Researcher: The target is a NUDIX domain-containing protein from Arthrobacter.

Target sequence: MAASGLARFYGSVFRRRVDAAALVRDSVGAVLAVRSGDGPWALPGAVVKAGEDPRTAAARALLPVLGDRIPAGRMLVFDCAVDSAQDAGGLAFVYDGGSVPAATSGFRAAGDTVHARFLSIDACTRLLEPAEVARLAAALTALETQSVAELVDGRLIPGAPLPARPGIPAMMPQLPEVSHLLG

Starting nanobody, numbered sequentially along the chain: QVQLVESGGGLVQAGGSLRLSCAASGSTSNIVMIGWYRQAPGKQRELVAVITSGGRTKYADSVEGRSTISSDNAKNTVYLQLSSLKPEDTAVYYCNAMLLYIRGRGGANDYWGQGTQVTVSS

Predicted starting complex, target first:
């Protein structure tokens, strides 16, 4: 069957996991983090499902943690994590999750082994895995500078500074072609 | 690993009611949310209702006011009560268990049941 040839091809192509996390802060700038049992802390996130975009996955990840779905805002980080702890590379997104009042993160009180807490930035640097710390740092910078960080294994792409900020209209004609590709 | 078994589907007349059950077994301690999804022929699977481990619930607009999701933790079972059923509610209903996801840890992010057919005759 002709359809079996296409299905066989897609079954043979190397695939990468895509996941998306949300950066949620409280009123004093602490960051929402989660863990299971005695495992490492991480930003709340989810693996992107078939038919789902990464922003939707990030929002979905917040429901069990905060007790309500917080709409995910803009992308802050894209990280091509070729050396993830999963041994295979993956694509990781971080979306702006906004600021909320310090939510009651009583998953331990309401659930079994799951913990959710707002952690200071200093605590995050000690309690998160190094790759998560790198993505968190990039996300916080991207949030403050109204930009998006593009990373490889948690590091900015070397030698690719942003172009000088143009006040010049001549650069405007090239933006429509990029938006066509991004659409 | 987690196994989910749905039951309670069947044929029902429009305006009737049905209660679906999702029994979870295995390593259930990391489940943070259980949800019901449905898929009608030729359509994409869509969310119906979810309940979190903390007991909070959310419903799709299409079933708001006509459905109740609840849990019996002693039986590791989640129920979906559907009422005022319409022919457009005809679908296979799937239970989904979402586990807490920590990047860098192995294992599945969620588990699905086999599905149970609900058919609403006009």
């Amino acid at each position: 069957m002709a359809a079996s040839g296409l299905a066989r091809f897609y079954g043979s192509v190397f695939r990468r996991r895509v996941d998306a996390a949300a950066l949620v802060r409280d009123s004093v700038g602490a960051v929402l983090a989660v863990r299971s049992g005695d495992g490492p802390w991480a930003l709340p996130g989810a693996v992107v499902k078939a038919g789902e975009d990464p922003r939707t996955a990030a929002a979905r990840a917040l429901l069990p943690v905060l007790g309500d779905r917080i709409p995910a805002g803009r992308m802050l980080v894209f990280d091509c994590a070729v050396d993830s702890a999963q041994d295979a590379g993956g694509l990781a997104f971080v979306y702006d999750g906004g600021s909320v009042p310090a939510a009651t993160s009583g998953f331990r009180a309401a659930g079994d082994t799951v913990h959710a807490r707002f952690l200071s930035i200093d605590a995050c640097t000690r309690l998160l895995e190094p790759a998560e710390v790198a993505r968190l740092a990039a996300a916080l910078t991207a949030l403050e500078t109204q930009s998006v960080a593009e990373l490889v294994d948690g590091r900015l792409i070397p030698g690719a500074p942003l172009p000088a900020r143009p006040g010049i209209p001549a650069m405007m004609p090239q933006l429509p072609e990029v938006s066509h590709l991004l659409g | 690993q987690v196994q989910l078994v749905e039951s309670g589907g069947g044929l029902v007349q429009a305006g009737g009611s049905l209660r679906l059950s999702c029994a979870a077994s295995g390593s259930t301690s990391n489940i943070v949310m259980i949800g019901w999804y449905r898929q009608a022929p030729g359509k994409q699977r869509e969310l119906v209702a979810v309940i979190t481990s903390g007991g909070r619930t959310k419903y799709a607009d299409s079933v708001e006011g006509r459905s109740t999701i609840s849990s019996d933790n002693a039986k590791n079972t989640v129920y979906l009560q559907l009422s005022s059923l319409k022919p457009e509610d005809t679908a296979v209903y799937y239970c989904n268990a979402m586990l807490l996801y920590i990047r860098g840890r192995g294992g599945a992010n969620d588990y699905w049941g086999q599905g149970t057919q609900v058919t609403v005759s006009s």

Modeller: All structures and outcomes here are computed predictions, and none is a measurement.

Researcher: The first mutant is S29Q/G54R/R105N. Binder Ser29 and Gly54 graze target Thr113 and Ala110 respectively, while Arg105 rests on target Pro40. What happens?

Modeller: It ranks worse, so the starting design remains the incumbent. Gln29 gains a backbone hydrogen bond to target Thr113, but Asn105 hardly reaches Pro40, and Arg54 puts positive charge near target Arg108. Lost packing or repulsion could outweigh the gain.

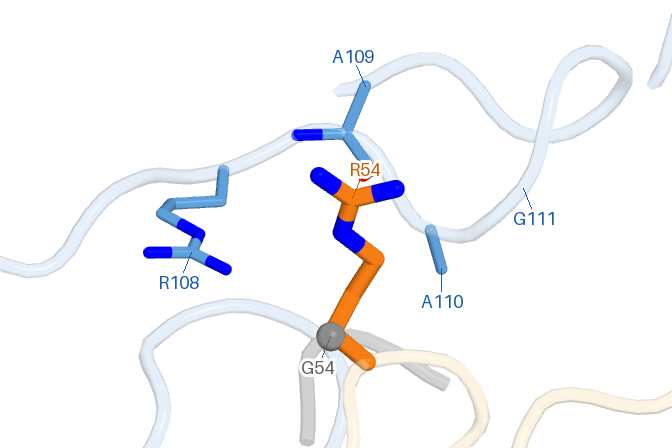
G54R near target Arg108, Ala109 and Ala110, with the old side chain gray, the new one orange and target residues blue. Here and below, any dashes link polar atoms that lie close in one sampled model; the text follows the consensus of the predictions, so the two can differ.

Researcher: What about N30P/G54P/R103S? Binder Asn30 hydrogen-bonds to target Ser36 and Thr113, Gly54 brushes Ala110, and Arg103 forms a salt bridge with target Asp19, close to Arg17 and Arg135.

Modeller: Predicted binding is far weaker, with no reliable placement of the binder. The prolines may distort two loops, and serine cannot keep the salt bridge, but these effects cannot be separated.

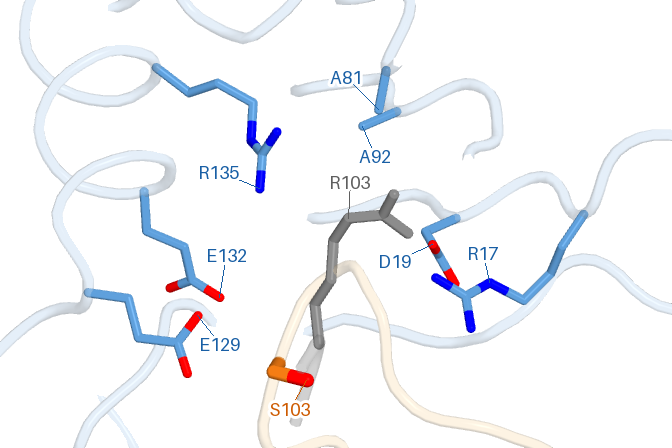
R103S with target Arg17, Asp19, Ala92 and Arg135.

Researcher: Take N109P. In CDR3, Asn109 lies against target Val47 and hydrogen-bonds to its backbone.

Modeller: The ranking is about the same, and the incumbent stays. Pro109 still touches Val47 without the hydrogen bond, which suggests that bond contributes little.

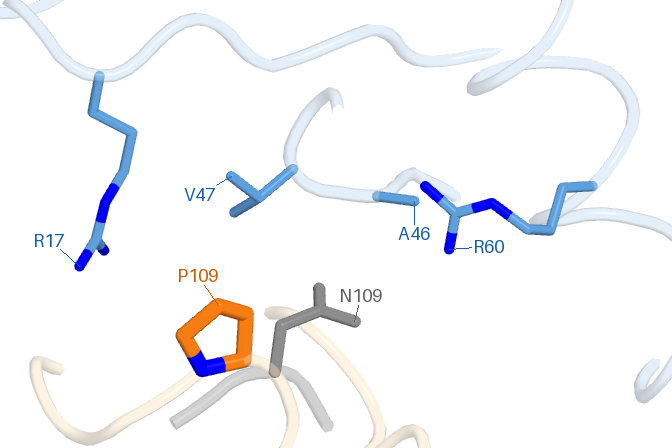
N109P beside target Ala46 and Val47.

Researcher: And S29G/N30D/R105Y? Binder Ser29 skims target Thr113, Asn30 bonds to Ser36 and Thr113, and Arg105 leans on Pro40.

Modeller: This mutant ranks better and becomes the incumbent. Tyr105 keeps the contact with target Pro40 and adds a hydrogen bond to Glu129. Asp30 retains the bond to target Ser36, Gly29 makes only faint contact, and binder Asn109 lets go of Val47. An aromatic ring suits a proline surface, so tyrosine may help, though no edit is isolated.

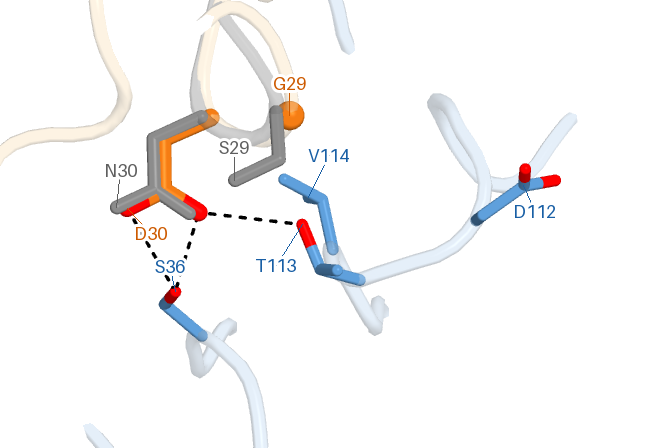
N30D and S29G near target Ser36, Asp112, Thr113 and Val114.

Researcher: How does A108H fare? Binder Ala108 only just reaches target Val47.

Modeller: It ranks worse and is dropped. His108 finds no stable partner on the target, although binder Arg56 and Met98 gain contacts elsewhere. The contacts do not clearly explain the decline.

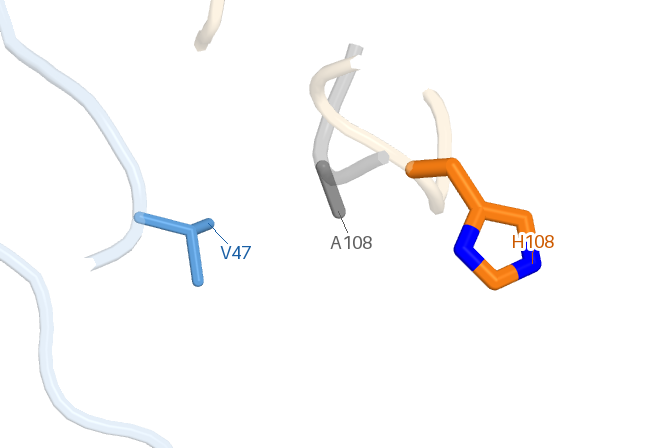
A108H beside target Val47.

Researcher: Consider L100P. Leu100 in CDR3 nestles against target Val34, Arg35, Ser36 and Val114.

Modeller: Predicted binding becomes far weaker, and no convincing complex emerges. Proline has less reach than leucine and restricts the backbone, so it probably gives up hydrophobic packing, disturbs the loop, or both.

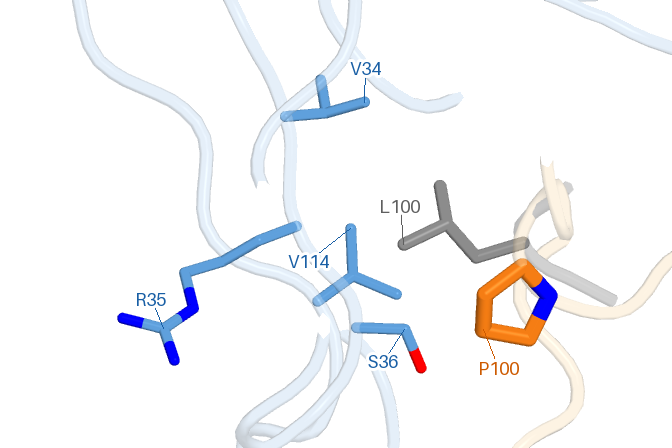
L100P among target Val34, Arg35, Ser36 and Val114.

Researcher: What of R56G/K58N/M98F? Binder Arg56 bonds to the backbone of target Gly106, near the like charges of Arg69 and Arg108. Lys58 touches target Leu63 and Asp68, and Met98 lies against target Arg60.

Modeller: The mutant ranks far worse, with its position on the target uncertain. Shortening both CDR2 side chains may strip away contacts, and a rigid phenylalanine may fit poorly beside Arg60. Any of the edits could be responsible.

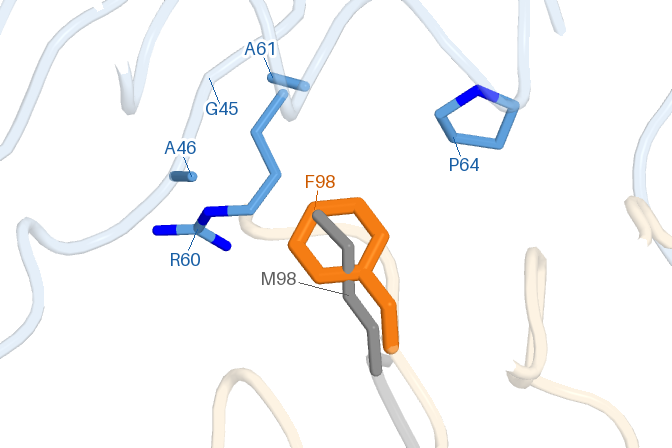
M98F near target Ala46, Arg60, Ala61 and Pro64.

Researcher: Now V50A/S53Y/Y101R. Binder Val50 and Ser53 lightly touch target Leu63 and Ala110 respectively. Tyr101 hydrogen-bonds to target Asp19 and covers Gly45, Ala46 and Val47.

Modeller: Far weaker binding is predicted, without a trustworthy arrangement. Arginine could in principle pair with Asp19, but it lacks the flat ring that covers that stretch of target. Losing Tyr101 is a plausible cause, though the other edits may contribute.

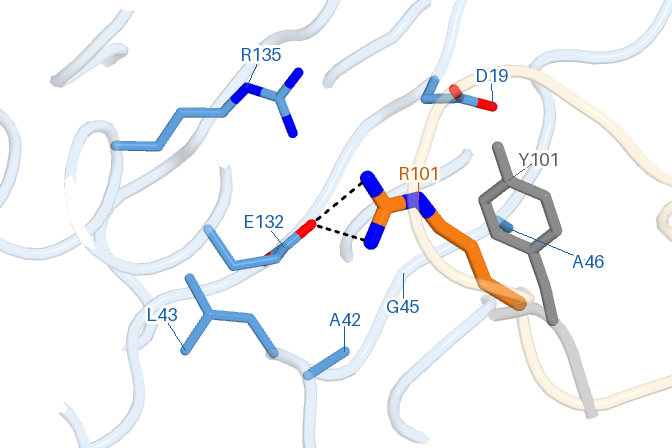
Y101R near target Asp19, Gly45, Ala46 and Arg135.

Researcher: How about R56I/I102F? Binder Arg56 still bonds to the backbone of target Gly106, and Ile102 sits against target Val34 and Ala42.

Modeller: It ranks far worse, and the binder has no dependable placement. Phenylalanine may be too large for the space isoleucine fills, while Ile56 cannot make a side-chain hydrogen bond. The blame cannot be divided.

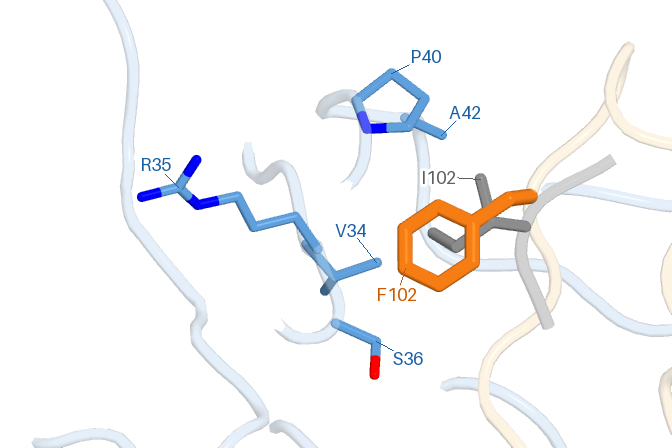
I102F among target Val34, Arg35, Pro40 and Ala42.

Researcher: Take D30G/T52V/R56Q. Binder Asp30 hydrogen-bonds to target Ser36, Thr52 rests on Pro64, and Arg56 reaches the Gly106 backbone.

Modeller: Predicted binding is far weaker. Val52 keeps the contact with target Pro64, and Gln56 bonds to the backbone of Gly67. However, Gly30 loses the bond to Ser36, and binder Met98 leaves target Arg60. Those losses may matter, but with CDR3 gaining other contacts, they do not fully explain so large a drop.

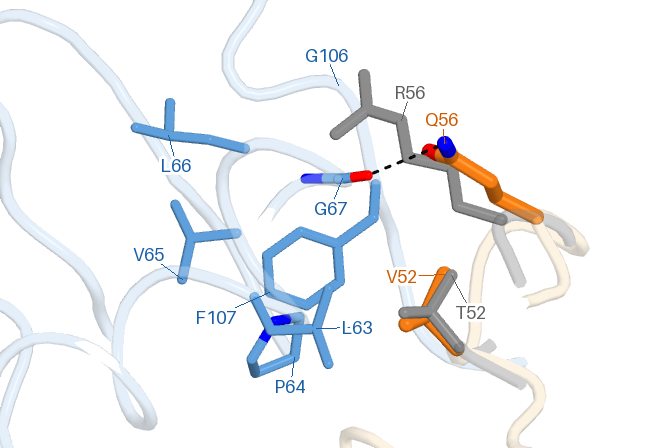
R56Q and T52V near target Leu63, Pro64, Gly67 and Gly106.

Researcher: What does M98E do? Met98 in CDR3 lies against target Arg60.

Modeller: Predicted binding is stronger, making this the new incumbent. Glu98 forms salt bridges with target Lys49 and Arg60, and binder Met33 and Tyr37 settle against Arg60 and Lys49 respectively. This edit stands alone, and the likely reason is that a negative charge complements a basic patch that methionine could only touch.

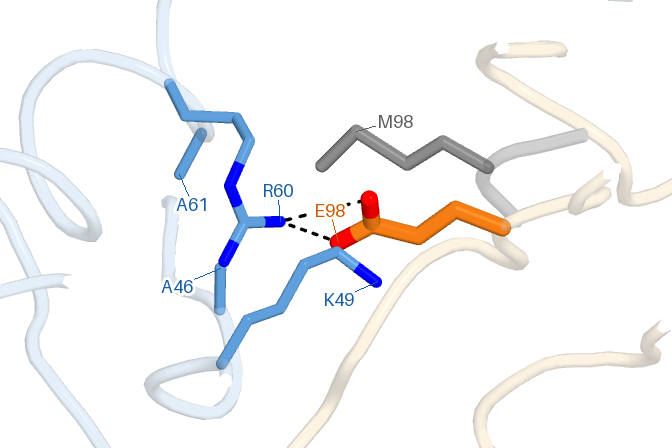
M98E with target Ala46, Lys49, Arg60 and Ala61.

Researcher: And G54E/R56D? In this incumbent, binder Gly54 grazes target Arg108, and Arg56 lies on Gly67.

Modeller: That pair ranks worse and is not kept. Asp56 stays on target Gly67, and Glu54 merely brushes Ala109 and Ala110, so neither acid pairs with Arg108. Binder Asp30 also loses target Ser36, and Met33 loses Leu63. Adding charges without partners may be the cost.

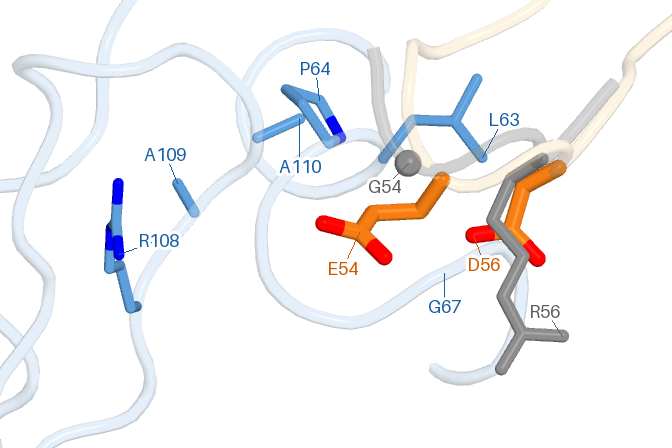
R56D and G54E near target Gly67, Arg108, Ala109 and Ala110.

Researcher: What about S53R/R56D? Binder Ser53 has slight contact with target Ala110 and Gly111, with Arg56 again on Gly67.

Modeller: This one ranks better and takes over as incumbent. Asp56 forms a salt bridge with target Arg108 and touches Leu63 and Gly67, while Arg53 lies along Ala110 and Gly111. Binder Gly29 and Asp30 gain backbone bonds to the target's Asp112–Thr113 loop, though Asp30 gives up Ser36 and Glu98 gives up Lys49. Since R56D appears in both mutants, its value seems to depend on its neighbours: Arg53, the retained Gly54, or both.

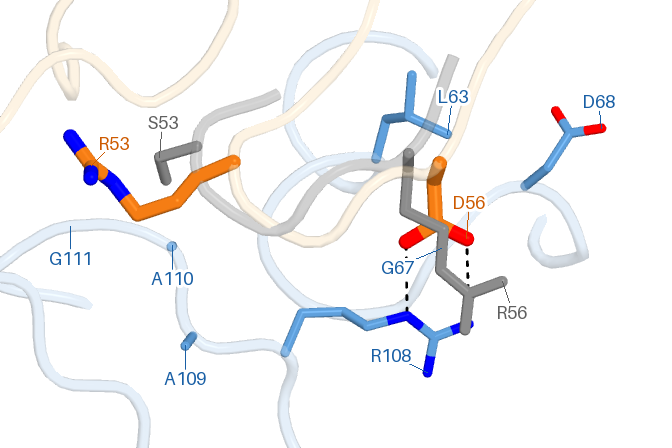
R56D and S53R near target Leu63, Gly67, Arg108, Ala110 and Gly111.

Researcher: Consider E98M/Y105K. Binder Glu98 pairs with target Arg60, while Tyr105 now rests on target Gly39 and Pro40 and bonds to the Gly39 backbone.

Modeller: Weaker binding is predicted, so the incumbent holds. Met98 only skims target Arg60, Lys105 hardly touches the target, and binder Asp30 loses its hold on Asp112 and Thr113. Giving up the salt bridge fits the earlier result for M98E, and losing the ring may add to the cost.

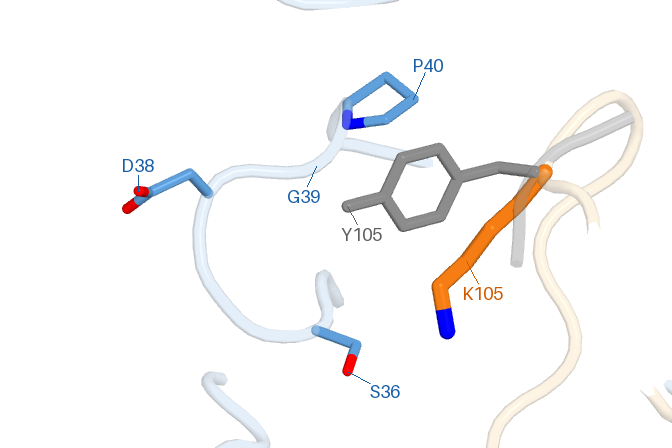
Y105K near target Ser36, Asp38, Gly39 and Pro40.

Researcher: And E98L by itself, again replacing the binder's salt-bridge partner for target Arg60?

Modeller: It ranks far worse, with no credible binding geometry. Leucine cannot balance the basic patch. Charge is probably only part of the reason, because methionine is also neutral yet allows a modelled complex. Leucine's branched shape may fit less well.

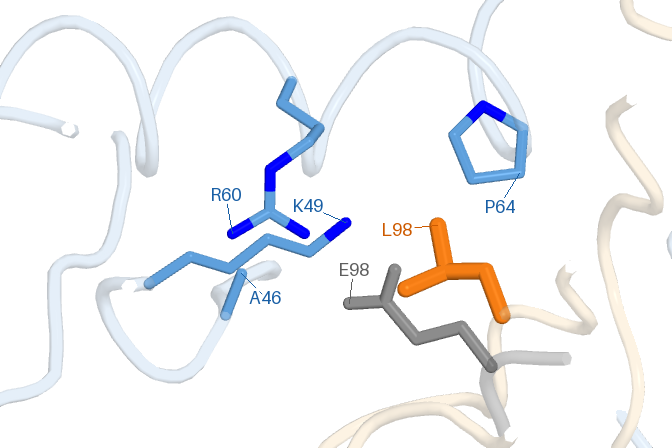
E98L near target Ala46, Lys49, Arg60 and Pro64.

Researcher: How does D110E compare? Binder Asp110 forms a salt bridge with target Lys49.

Modeller: Predicted binding is essentially unchanged, and the edit is not kept. Glu110 preserves the bridge. Binder Glu98 regains Lys49, while Asn96 loses its bond to that lysine and Asp30 loses its bonds to the target backbone. Either acid appears to serve here.

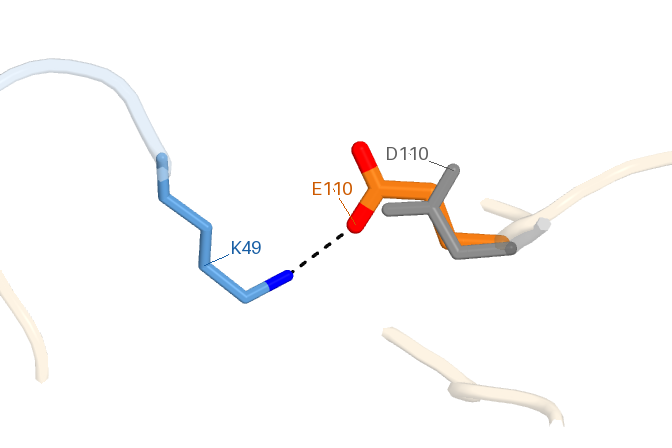
D110E beside target Lys49.

Researcher: Which design comes out best overall?

Modeller: The incumbent carrying S29G/N30D/S53R/R56D/M98E/R105Y. It ranks far better than the start, and its interface is predicted with confidence.

Final sequence: QVQLVESGGGLVQAGGSLRLSCAASGSTGDIVMIGWYRQAPGKQRELVAVITRGGDTKYADSVEGRSTISSDNAKNTVYLQLSSLKPEDTAVYYCNAELLYIRGYGGANDYWGQGTQVTVSS

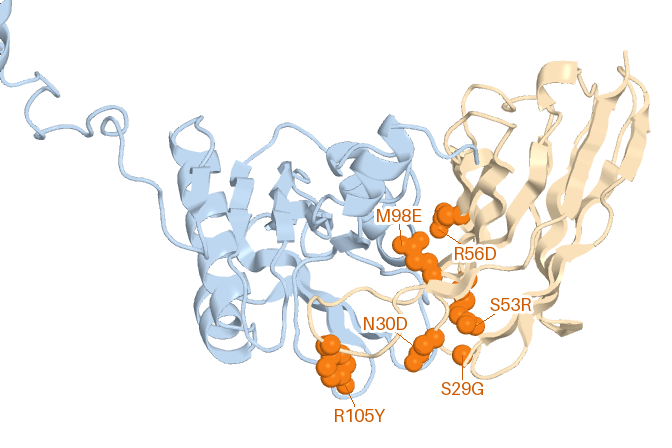
The whole final complex, with the target pale blue, the binder pale orange and side chains that differ from the start as orange spheres.

Researcher: What does this target want from a binder?

Modeller: The predictions favor acids placed directly against its basic residues. The clearest case is binder Glu98 at target Arg60. Either aspartate or glutamate at binder position 110 pairs with target Lys49, and Asp56 meets target Arg108 when accompanied by Arg53 and Gly54. In the opposite direction, binder Arg103 and Lys58 pair with target Asp19 and Asp68, though neither is changed alone.

They also favor a snug, largely hydrophobic CDR3. Binder Leu100 sits on target Val34 and Val114, Tyr101 spans Asp19 and Gly45 to Val47, Ile102 meets Ala42, and Tyr105 covers Gly39 and Pro40. Only Leu100 among these has support from a lone edit. Around them, binder Val32, Met33 and Thr52 pack around target Pro64, and Asp30 supplies hydrogen bonds to the Asp112–Thr113 loop.

The predictions argue against proline at binder position 100, hydrophobic replacements for Glu98 and histidine at 108. With less certainty, since other edits accompany them, they disfavor replacing Gly54, enlarging Ile102 or removing the rings at 101 and 105. Proline is tolerated at binder position 109, and an added charge appears useful where it can reach an opposite one.